A lone phenylalanine sits in an arginine-rich loop of ribosomal protein bS6 from a Lentisphaerota bacterium. Beside that loop, the binding site runs across a sheet and along a positively charged helix. The binder is a 71-residue miniprotein that meets it with a helix and three strands.

Target: MNGVEPMMKKYDALYIFVNAPKDEGLDNLIEKVGAEITRLGGELVGSETLGKRNFARPMRKRDSGVYIRIRFAIEPDKIAALRARYAIMEEVFRVQILSVDERREQLVIDQAARRKAKAEAAAADAEEAAADADDDDSDDDR

Starting binder: SVRDEVIAEALRQMEEEGIEGEISEIEVRYYLLDQDEDGYLYLYIVYVYAYDEDGFEFVYERYIFVEIPIQ

Modelled complex:
């Protein structure tokens, strides 16, 4: 399969949508910008709303907009075409496309797994502690 | 400085979310998103590397937008 399959790399696209219409309009915008990725042969991994505004020095001129991250995989030589497409889309105020650091991504995944396991263990410990502390008490599943 | 302010904000959000750890490194990156006659709009990304109570490394990342006046 060497040389036949495209080499895909993972990226984050960080979008700013200013003066976004309504919640329906936001979903439509996310779908629209994601479609440009898939049109170029990319594969969407997921999306995340980063928030409405995270300014260290907020300034009220008009609403700061909505910030969205889309993680995707695509052939690296398609990134220039993707940037060019977004540059002419009036809906996209700004977009920054960054390579995903695989080590950082793995740390996030590992932490989430450990947090889940720890929550399950804490629930089990709470149940055991309740049993030990109270030989005659009613059932308390913590 | 702007860097110090965005770090403080990221740590505030980390605490607000109840994420605890022994911080080992903080990495900050920034990108110019827009510029007009009033100033600059930057995206700052803060990566907080820390060890949890069990000694495992994790990273907390946050995106902070900053308007910086021209002067």
């Amino acid at each position: 399969m060497n040389g036949v399959e495209p080499m895909m790399k993972k990226y984050d696209a960080l979008y700013i949508f200013v003066n976004a219409p309504k919640d329906e309009g936001l979903d439509n915008l996310i779908e629209k910008v994601g479609a440009e990725i898939t049109r170029l042969g990319g594969e969407l991994v997921g999306s995340e709303t980063l928030g409405k505004r995270n300014f260290a020095r907020p300034m009220r001129k008009r609403d700061s907009g909505v910030y969205i991250r889309i993680r995707f995989a695509i052939e690296p030589d398609k990134i220039a075409a993707l940037r060019a497409r977004y540059a002419i889309m009036e809906e996209v105020f700004r977009v920054q496309i960054l390579s995903v650091d695989e080590r950082r991504e793995q740390l996030v995944i590992d932490q989430a797994a450990r947090r889940k396991a720890k929550a399950e263990a804490a629930a089990a410990d709470a149940e055991e502690a309740a049993a030990d502390a109270d030989d005659d008490d009613s059932d308390d599943d913590r | 400085s702007v860097r110090d302010e965005v770090i403080a904000e990221a740590l505030r959000q980390m605490e607000e979310e109840g994420i605890e750890g022994e911080i080992s490194e903080i990495e900050v990156r920034y990108y110019l998103l827009d510029q007009d006659e009033d100033g600059y709009l930057y995206l700052y990304i803060v990566y907080v590397y820390a060890y949890d109570e069990d000694g495992f490394e994790f990273v907390y990342e946050r995106y902070i937008f900053v308007e910086i006046p021209i002067q």

All structures here are models, and every statement about binding comes from computation rather than measurement. Each candidate makes substitutions in the baseline, the best binder so far, and is compared with it. Residues belong to the binder unless marked as the target's.

## Candidate 1

What do L33->D, D36->W and Y49->F do? L33 packs against target I16 and hydrogen-bonds through the backbone to target R94. D36 grazes target K61, while Y49 hydrogen-bonds to target R104.

Result: Binding is predicted to weaken. F49 keeps its packing but cannot make the hydrogen bond, and D33 and W36 hardly reach the target. Neighbouring D34 also loses its salt bridge to target R94, so several losses may add up.

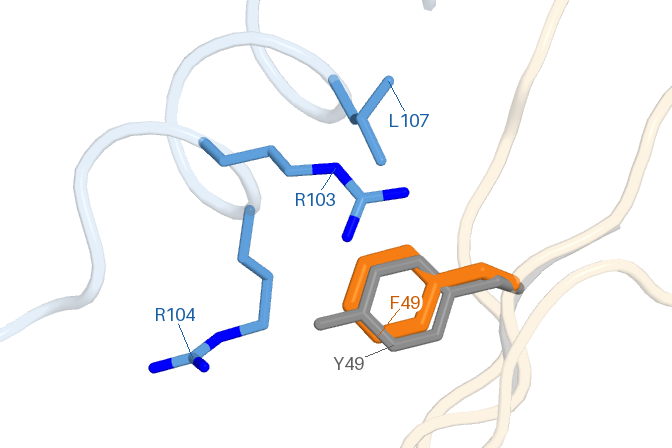
Y49->F near target R103, R104 and L107, with the old side chain gray, the new one orange and target residues blue. The close-ups each come from a single predicted structure, whose polar contacts are dashed; the text counts only contacts that most of the models share.

## Candidate 2

How do I19->L, S24->E and F58->Y fare? I19 brushes target R115, S24 has no steady partner, and F58, in the third strand, rests on target Q111.

Result: This is a predicted gain, and all three enter the baseline. Y58 extends its packing to target R114 and R115, while L19 and E24 make no lasting contact. Tyrosine's polar tip plausibly suits this charged helix, though it is not tested alone.

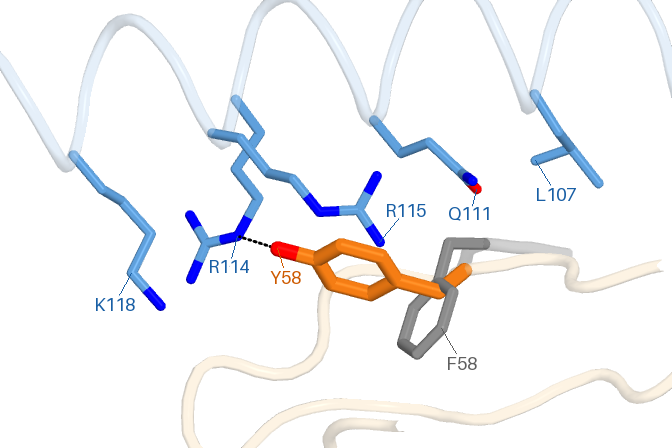
F58->Y beside target Q111, R114 and R115.

## Candidate 3

What follows from R29->H, Y31->E and D52->E? R29 lies near the like-charged target R104, Y31 packs on target Q96 and L98, and D52 pairs with target R114 and K118.

Result: The candidate is predicted to bind worse. H29 avoids the repulsion, but E31 trades its packing for a hydrogen bond to target Q96, and E52 keeps only the lysine. Losing the ring's cover over the sheet may matter, as may F65's lost backbone bonds.

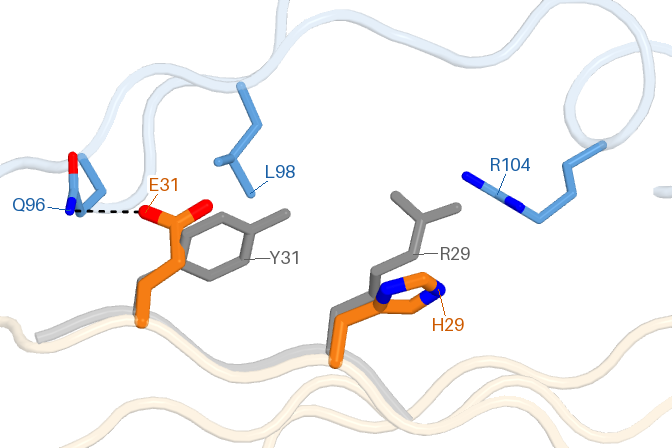
Y31->E and R29->H near target Q96, L98 and R104.

## Candidate 4

What about Y47->L, D54->A and V59->I? Y47 hydrogen-bonds to target R104, D54 forms a salt bridge with target R114, and V59 packs on target R104 and L107.

Result: The set is predicted to be deleterious. I59 preserves valine's contacts, but L47 can only pack and A54 has no charge. Y49 also loses its hydrogen bond, suggesting a cost to removing polar partners from these arginines.

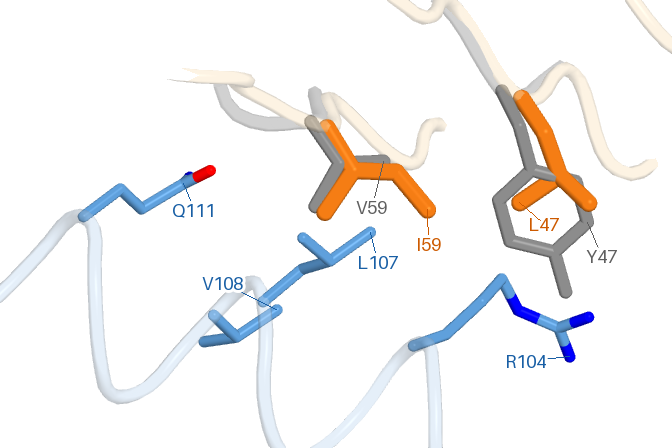
V59->I and Y47->L around target R104 and L107.

## Candidate 5

What happens with E57->K and F65->A? E57 pairs with target R103. F65 packs on target N54, F55 (the loop's phenylalanine) and Y67, and makes backbone bonds to target N54 and A56.

Result: The pair is predicted to be neutral, and the baseline stays. K57 loses the salt bridge but still packs on target L107. A65 keeps the backbone bond to target N54 and touches target F55 and Y67, so backbone pairing may count for more here than the ring.

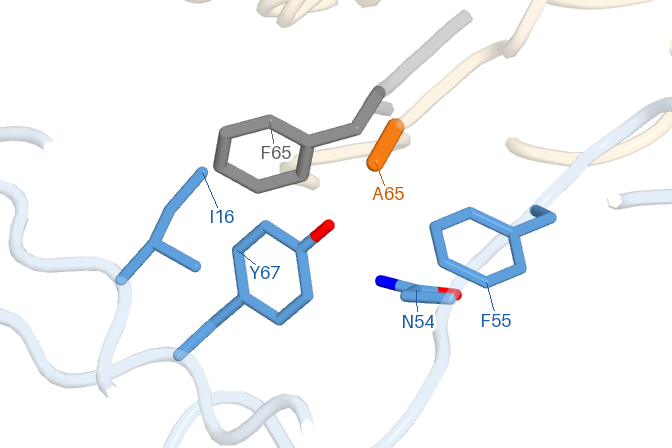
F65->A beside target N54, F55 and Y67.

## Candidate 6

Where do D4->E, Y58->F and Y60->E lead? D4 has no stable contact, Y58 lies against target Q111, R114 and R115, and Y60 skims target R115.

Result: They bring a predicted loss. F58 retreats to target Q111 alone, neither glutamate finds a partner, and D54 loses its salt bridge. This fits a role for the hydroxyl at 58, without isolating it.

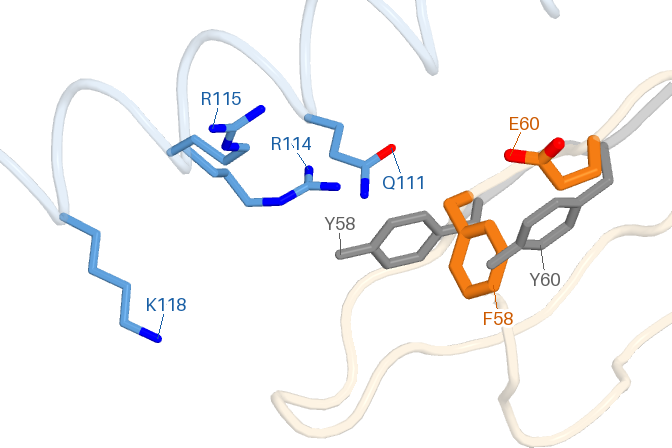
Y58->F and Y60->E facing target Q111, R114 and R115.

## Candidate 7

What is the effect of E17->D and I64->F? E17, on the binder's helix, has no steady partner, and I64 only grazes target N54.

Result: Together they are predicted to strengthen binding, and both join the baseline. D17 forms a salt bridge with target R53, Q13 packs on the same arginine, and F64 covers target N54 and A56. The shorter acid and broader ring both appear to engage the loop better.

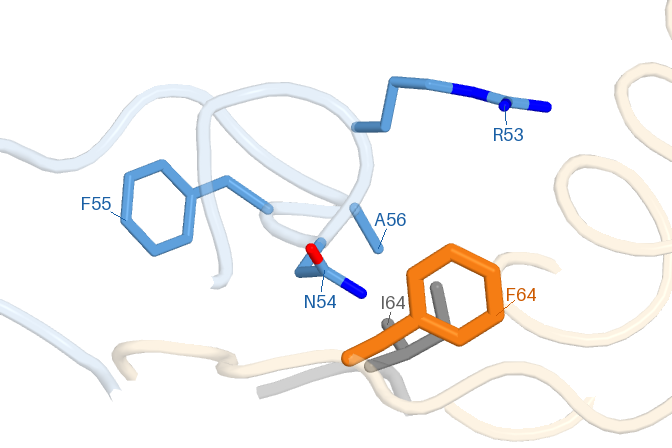
I64->F next to target R53, N54 and A56.

## Candidate 8

How does the binder take Y47->Q, D54->V and F65->I? Y47 holds target R104, D54 now pairs with target K118, and F65 nestles among target L50, N54, F55 and Y67.

Result: It is predicted to bind far worse. No reliable pose emerges, so contacts cannot show which substitution is responsible.

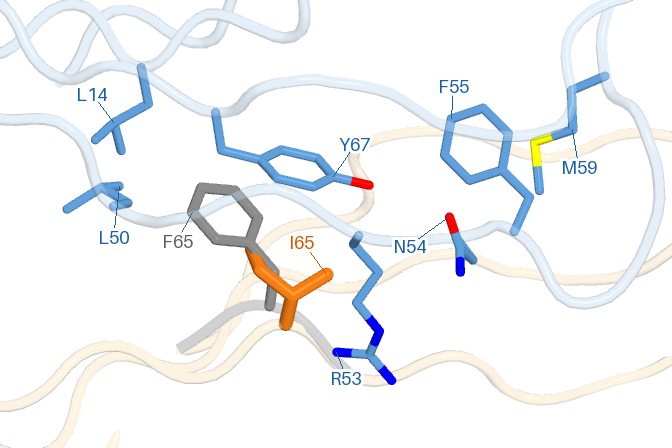
F65->I with target L50, N54, F55 and Y67.

## Candidate 9

What comes of E5->S, E16->D and L41->E? E5 and E16 form salt bridges with target R57 and R53 respectively, and L41 packs on target R62.

Result: The predicted loss is large, and the binder shifts. E41 hydrogen-bonds to target Y67, but S5 and D16 touch nothing steadily, and Q13 and D17 let go of target R53. The helix seems to lose its anchorage on the loop.

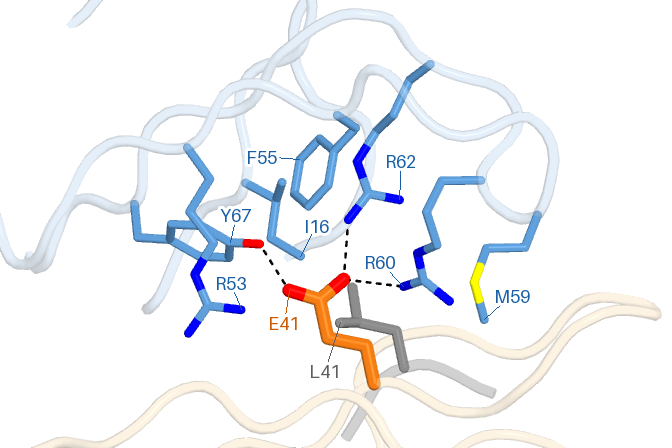
L41->E near target R62 and Y67.

## Candidate 10

What do D17->Q, Y58->F and F64->I change? D17 pairs with target R53, Y58 rests on target Q111, and F64 covers target N54 and A56.

Result: The trio is predicted to weaken binding. F58 still meets target Q111, but uncharged Q17 drops the salt bridge and I64 loses contact. A looser hold on the loop is the likely cause.

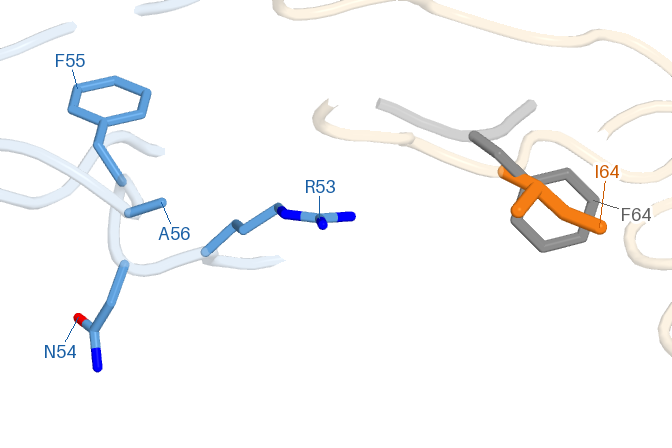
F64->I beside target N54 and A56.

## Candidate 11

How about R29->K, G39->S and E53->R? R29 sits near target R104, G39 just reaches target R62, and E53 pairs with target K118.

Result: Predicted binding is about unchanged, so none is kept. K29 retains the unfavorable charge, S39 gains a hydrogen bond to target R62, and the new arginine at 53 has no partner. The gain and loss may cancel.

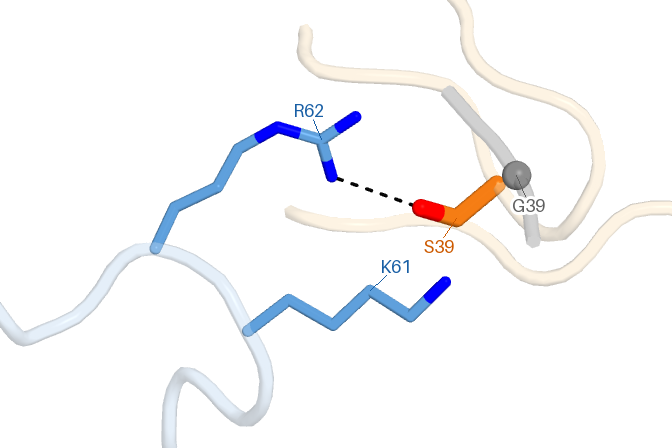
G39->S near target K61 and R62.

## Candidate 12

What happens with L33->D and L41->M? L33 packs on target Q96 and bonds through the backbone to target R94, while L41 leans on target R62.

Result: Binding is predicted to weaken sharply, and the pose moves. D33 keeps the backbone bond without the packing, and M41 merely brushes target F55 and Y67. The leucines may help seat the binder, since its helix also loses contacts with the loop.

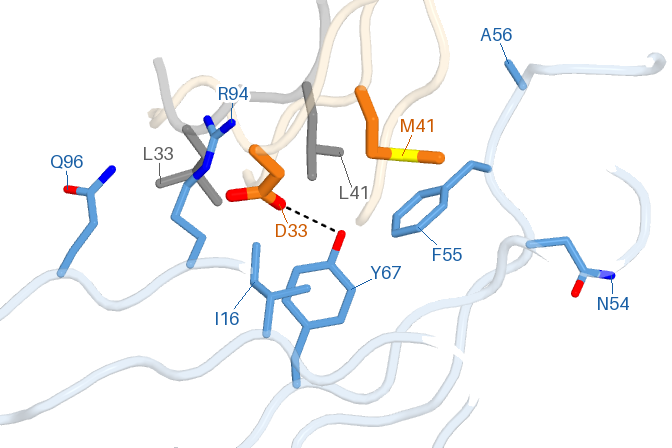
L33->D and L41->M with target F55, Y67, R94 and Q96.

## Candidate 13

What do L43->M and F64->L bring? L43 packs on target L14, and F64 on target N54 and A56.

Result: The change is predicted to be neutral and is not carried forward. M43 still meets target L14, and L64 still meets target N54. Similar hydrophobic side chains apparently suffice.

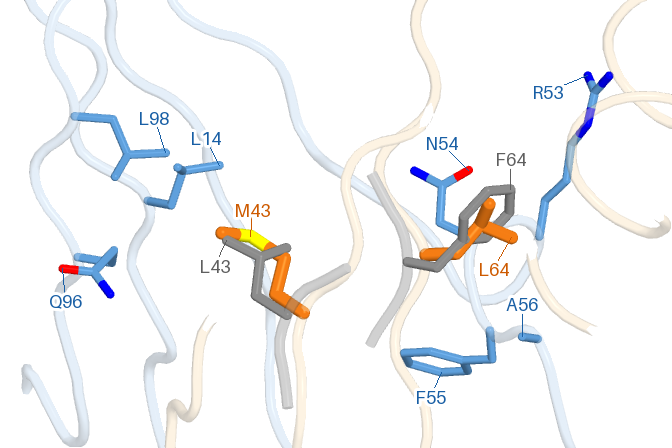
F64->L and L43->M near target L14, N54 and A56.

## Candidate 14

How do L41->Y, Y47->Q and Y49->Q compare? L41 touches target R62. Both tyrosines hydrogen-bond to target R104, and Y49 also packs on target L107.

Result: This candidate is predicted to bind worse. Y41 and Q47 keep their predecessors' contacts, but Q49 hardly reaches the arginine and leaves the leucine. That loss may explain it, along with E67's lost hydrogen bonds to the target loop.

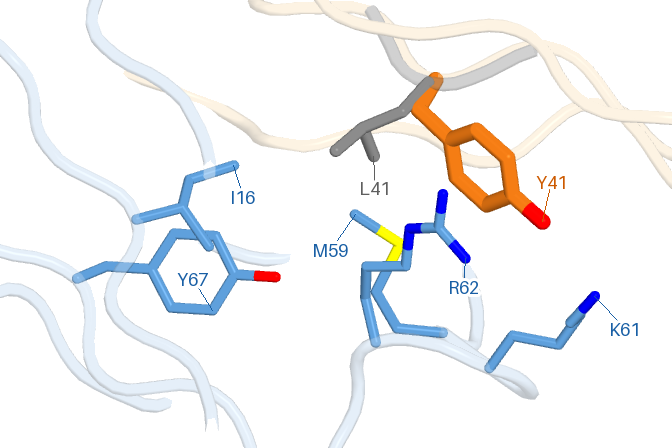
L41->Y beside target K61 and R62.

## Candidate 15

What follows from Y47->E and F65->W? Y47 packs on and hydrogen-bonds to target R104. F65 sits by target F55 and pairs backbones with target N54.

Result: A large predicted loss comes with a shifted pose. E47 gains a salt bridge to target R104, but W65 keeps only target Y67 and loses the backbone pairing. Tryptophan may be too bulky for this spot.

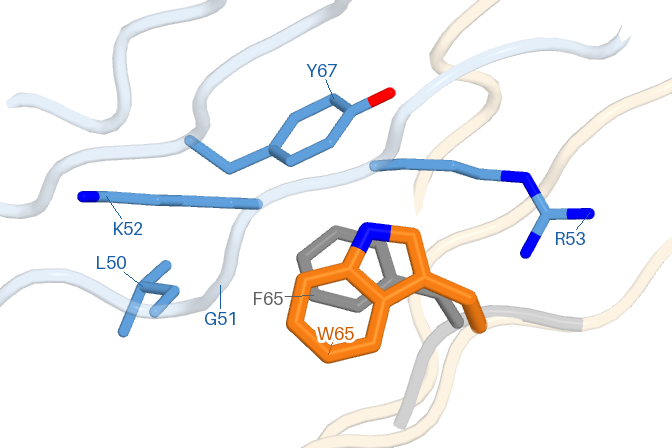
F65->W near target L50, R53 and Y67, with the old binder laid onto the new pose.

## Candidate 16

Where do F56->H, Y58->F and F65->M leave things? F56 packs on target R114, Y58 on target Q111, and F65 on target L50, N54, F55 and Y67.

Result: They are predicted to be deleterious. H56 and F58 preserve their contacts. M65 keeps its backbone bond but packs on target I16, M59 and Y67, perhaps leaving the loop less well supported.

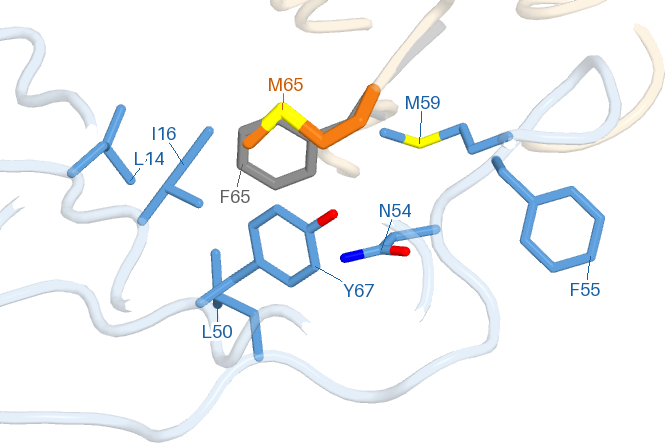
F65->M among target I16, F55, M59 and Y67.

## Candidate 17

What do L33->E, L43->E and F65->W do? The leucines pack on target Q96 and L14 respectively, and F65 lies along target N54 and F55.

Result: The binder shifts and is predicted to bind much worse. E33 packs on target R94 without the backbone bond, E43 barely reaches the sheet, and W65 again loses target N54. Acids probably suit this partly hydrophobic surface poorly, though tryptophan could share the blame.

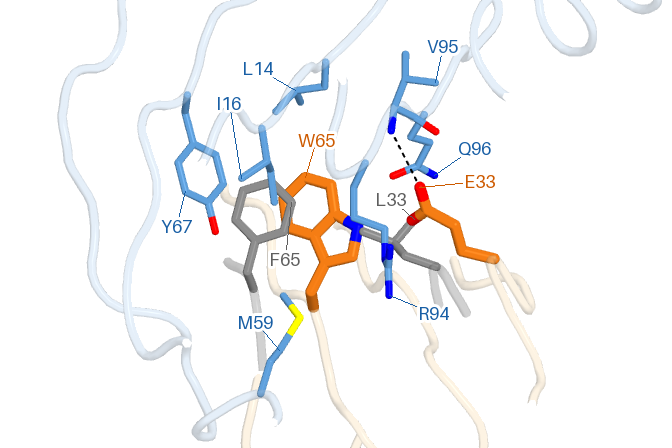
F65->W and L33->E with target I16, M59, Y67 and R94.

## Candidate 18

What is the effect of E16->R and D36->S? E16 pairs with target R53, and D36 with target K61 and R62.

Result: Weaker binding is predicted. Neither new side chain holds a contact, and D17 also loses target R53. Both substitutions remove negative charge facing a positive loop, which likely explains the drop.

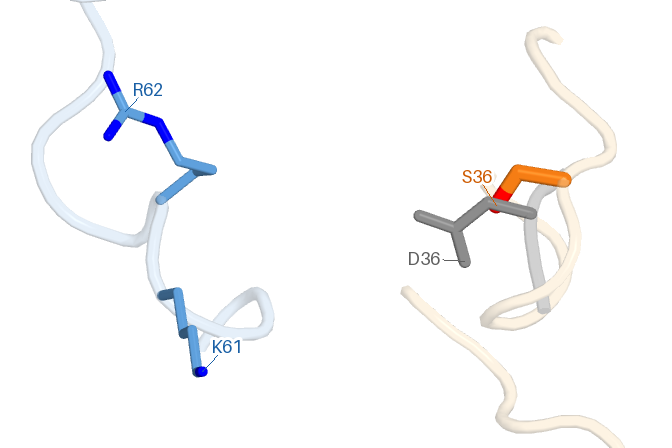
D36->S near target K61 and R62.

## Candidate 19

How do Y30->A and R62->Y fare? Y30 has no steady target contact, and the binder's R62 sits close to the like-charged target R53.

Result: The predicted loss is large. Neither replacement touches the target steadily, and D34 loses contacts with target R62 and F93. Direct contacts do not explain a drop this size; removing Y30's ring might disturb the binder's own fold.

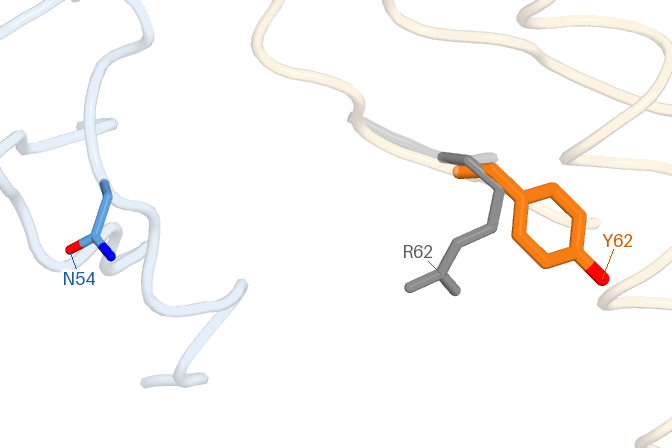
Binder R62->Y near target N54.

## What this target wants

The best design is candidate 7, which carries E17->D, I19->L, S24->E, F58->Y and I64->F. It is predicted to bind far better than the start, with a confidently modelled interface.

Final binder: SVRDEVIAEALRQMEEDGLEGEIEEIEVRYYLLDQDEDGYLYLYIVYVYAYDEDGFEYVYERYFFVEIPIQ

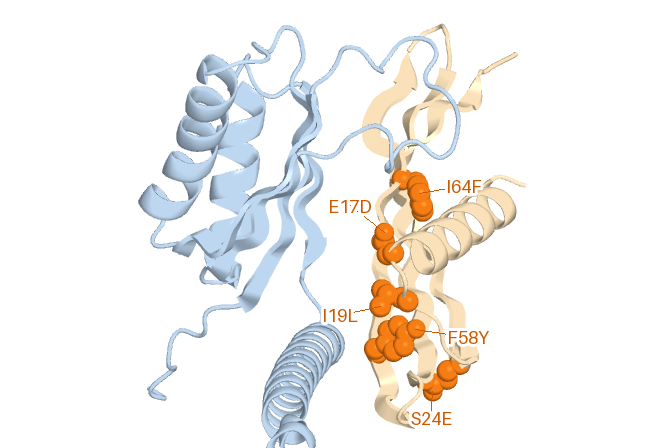
The final complex, target pale blue and binder pale orange, with side chains that differ from the start as orange spheres.

Substitutions always come in groups here, so advice on single positions is inference. Along the target's loop, the predictions favor acids: E16 and D17 for target R53, E5 for target R57, and D36 for target K61 and R62. They also favor phenylalanine or leucine at 64, and a residue at 65 that preserves backbone pairing with target N54. Phenylalanine does this, and alanine is tolerated in an earlier baseline.

Across the sheet and the loop's edge, they favor hydrophobic packing from Y31, L33, L41 and leucine or methionine at 43. On the target's helix, they favor tyrosines at 47 and 49 for target R104 and at 58 for target Q111, with acids at 52 and 54 nearby. The salt bridges from 53 and 57 appear more dispensable.

The predictions argue against acids in place of those packing residues, tryptophan at 65, and stripping negative charge from beside the loop. They also suggest caution with residues such as Y30, which may matter without touching the target.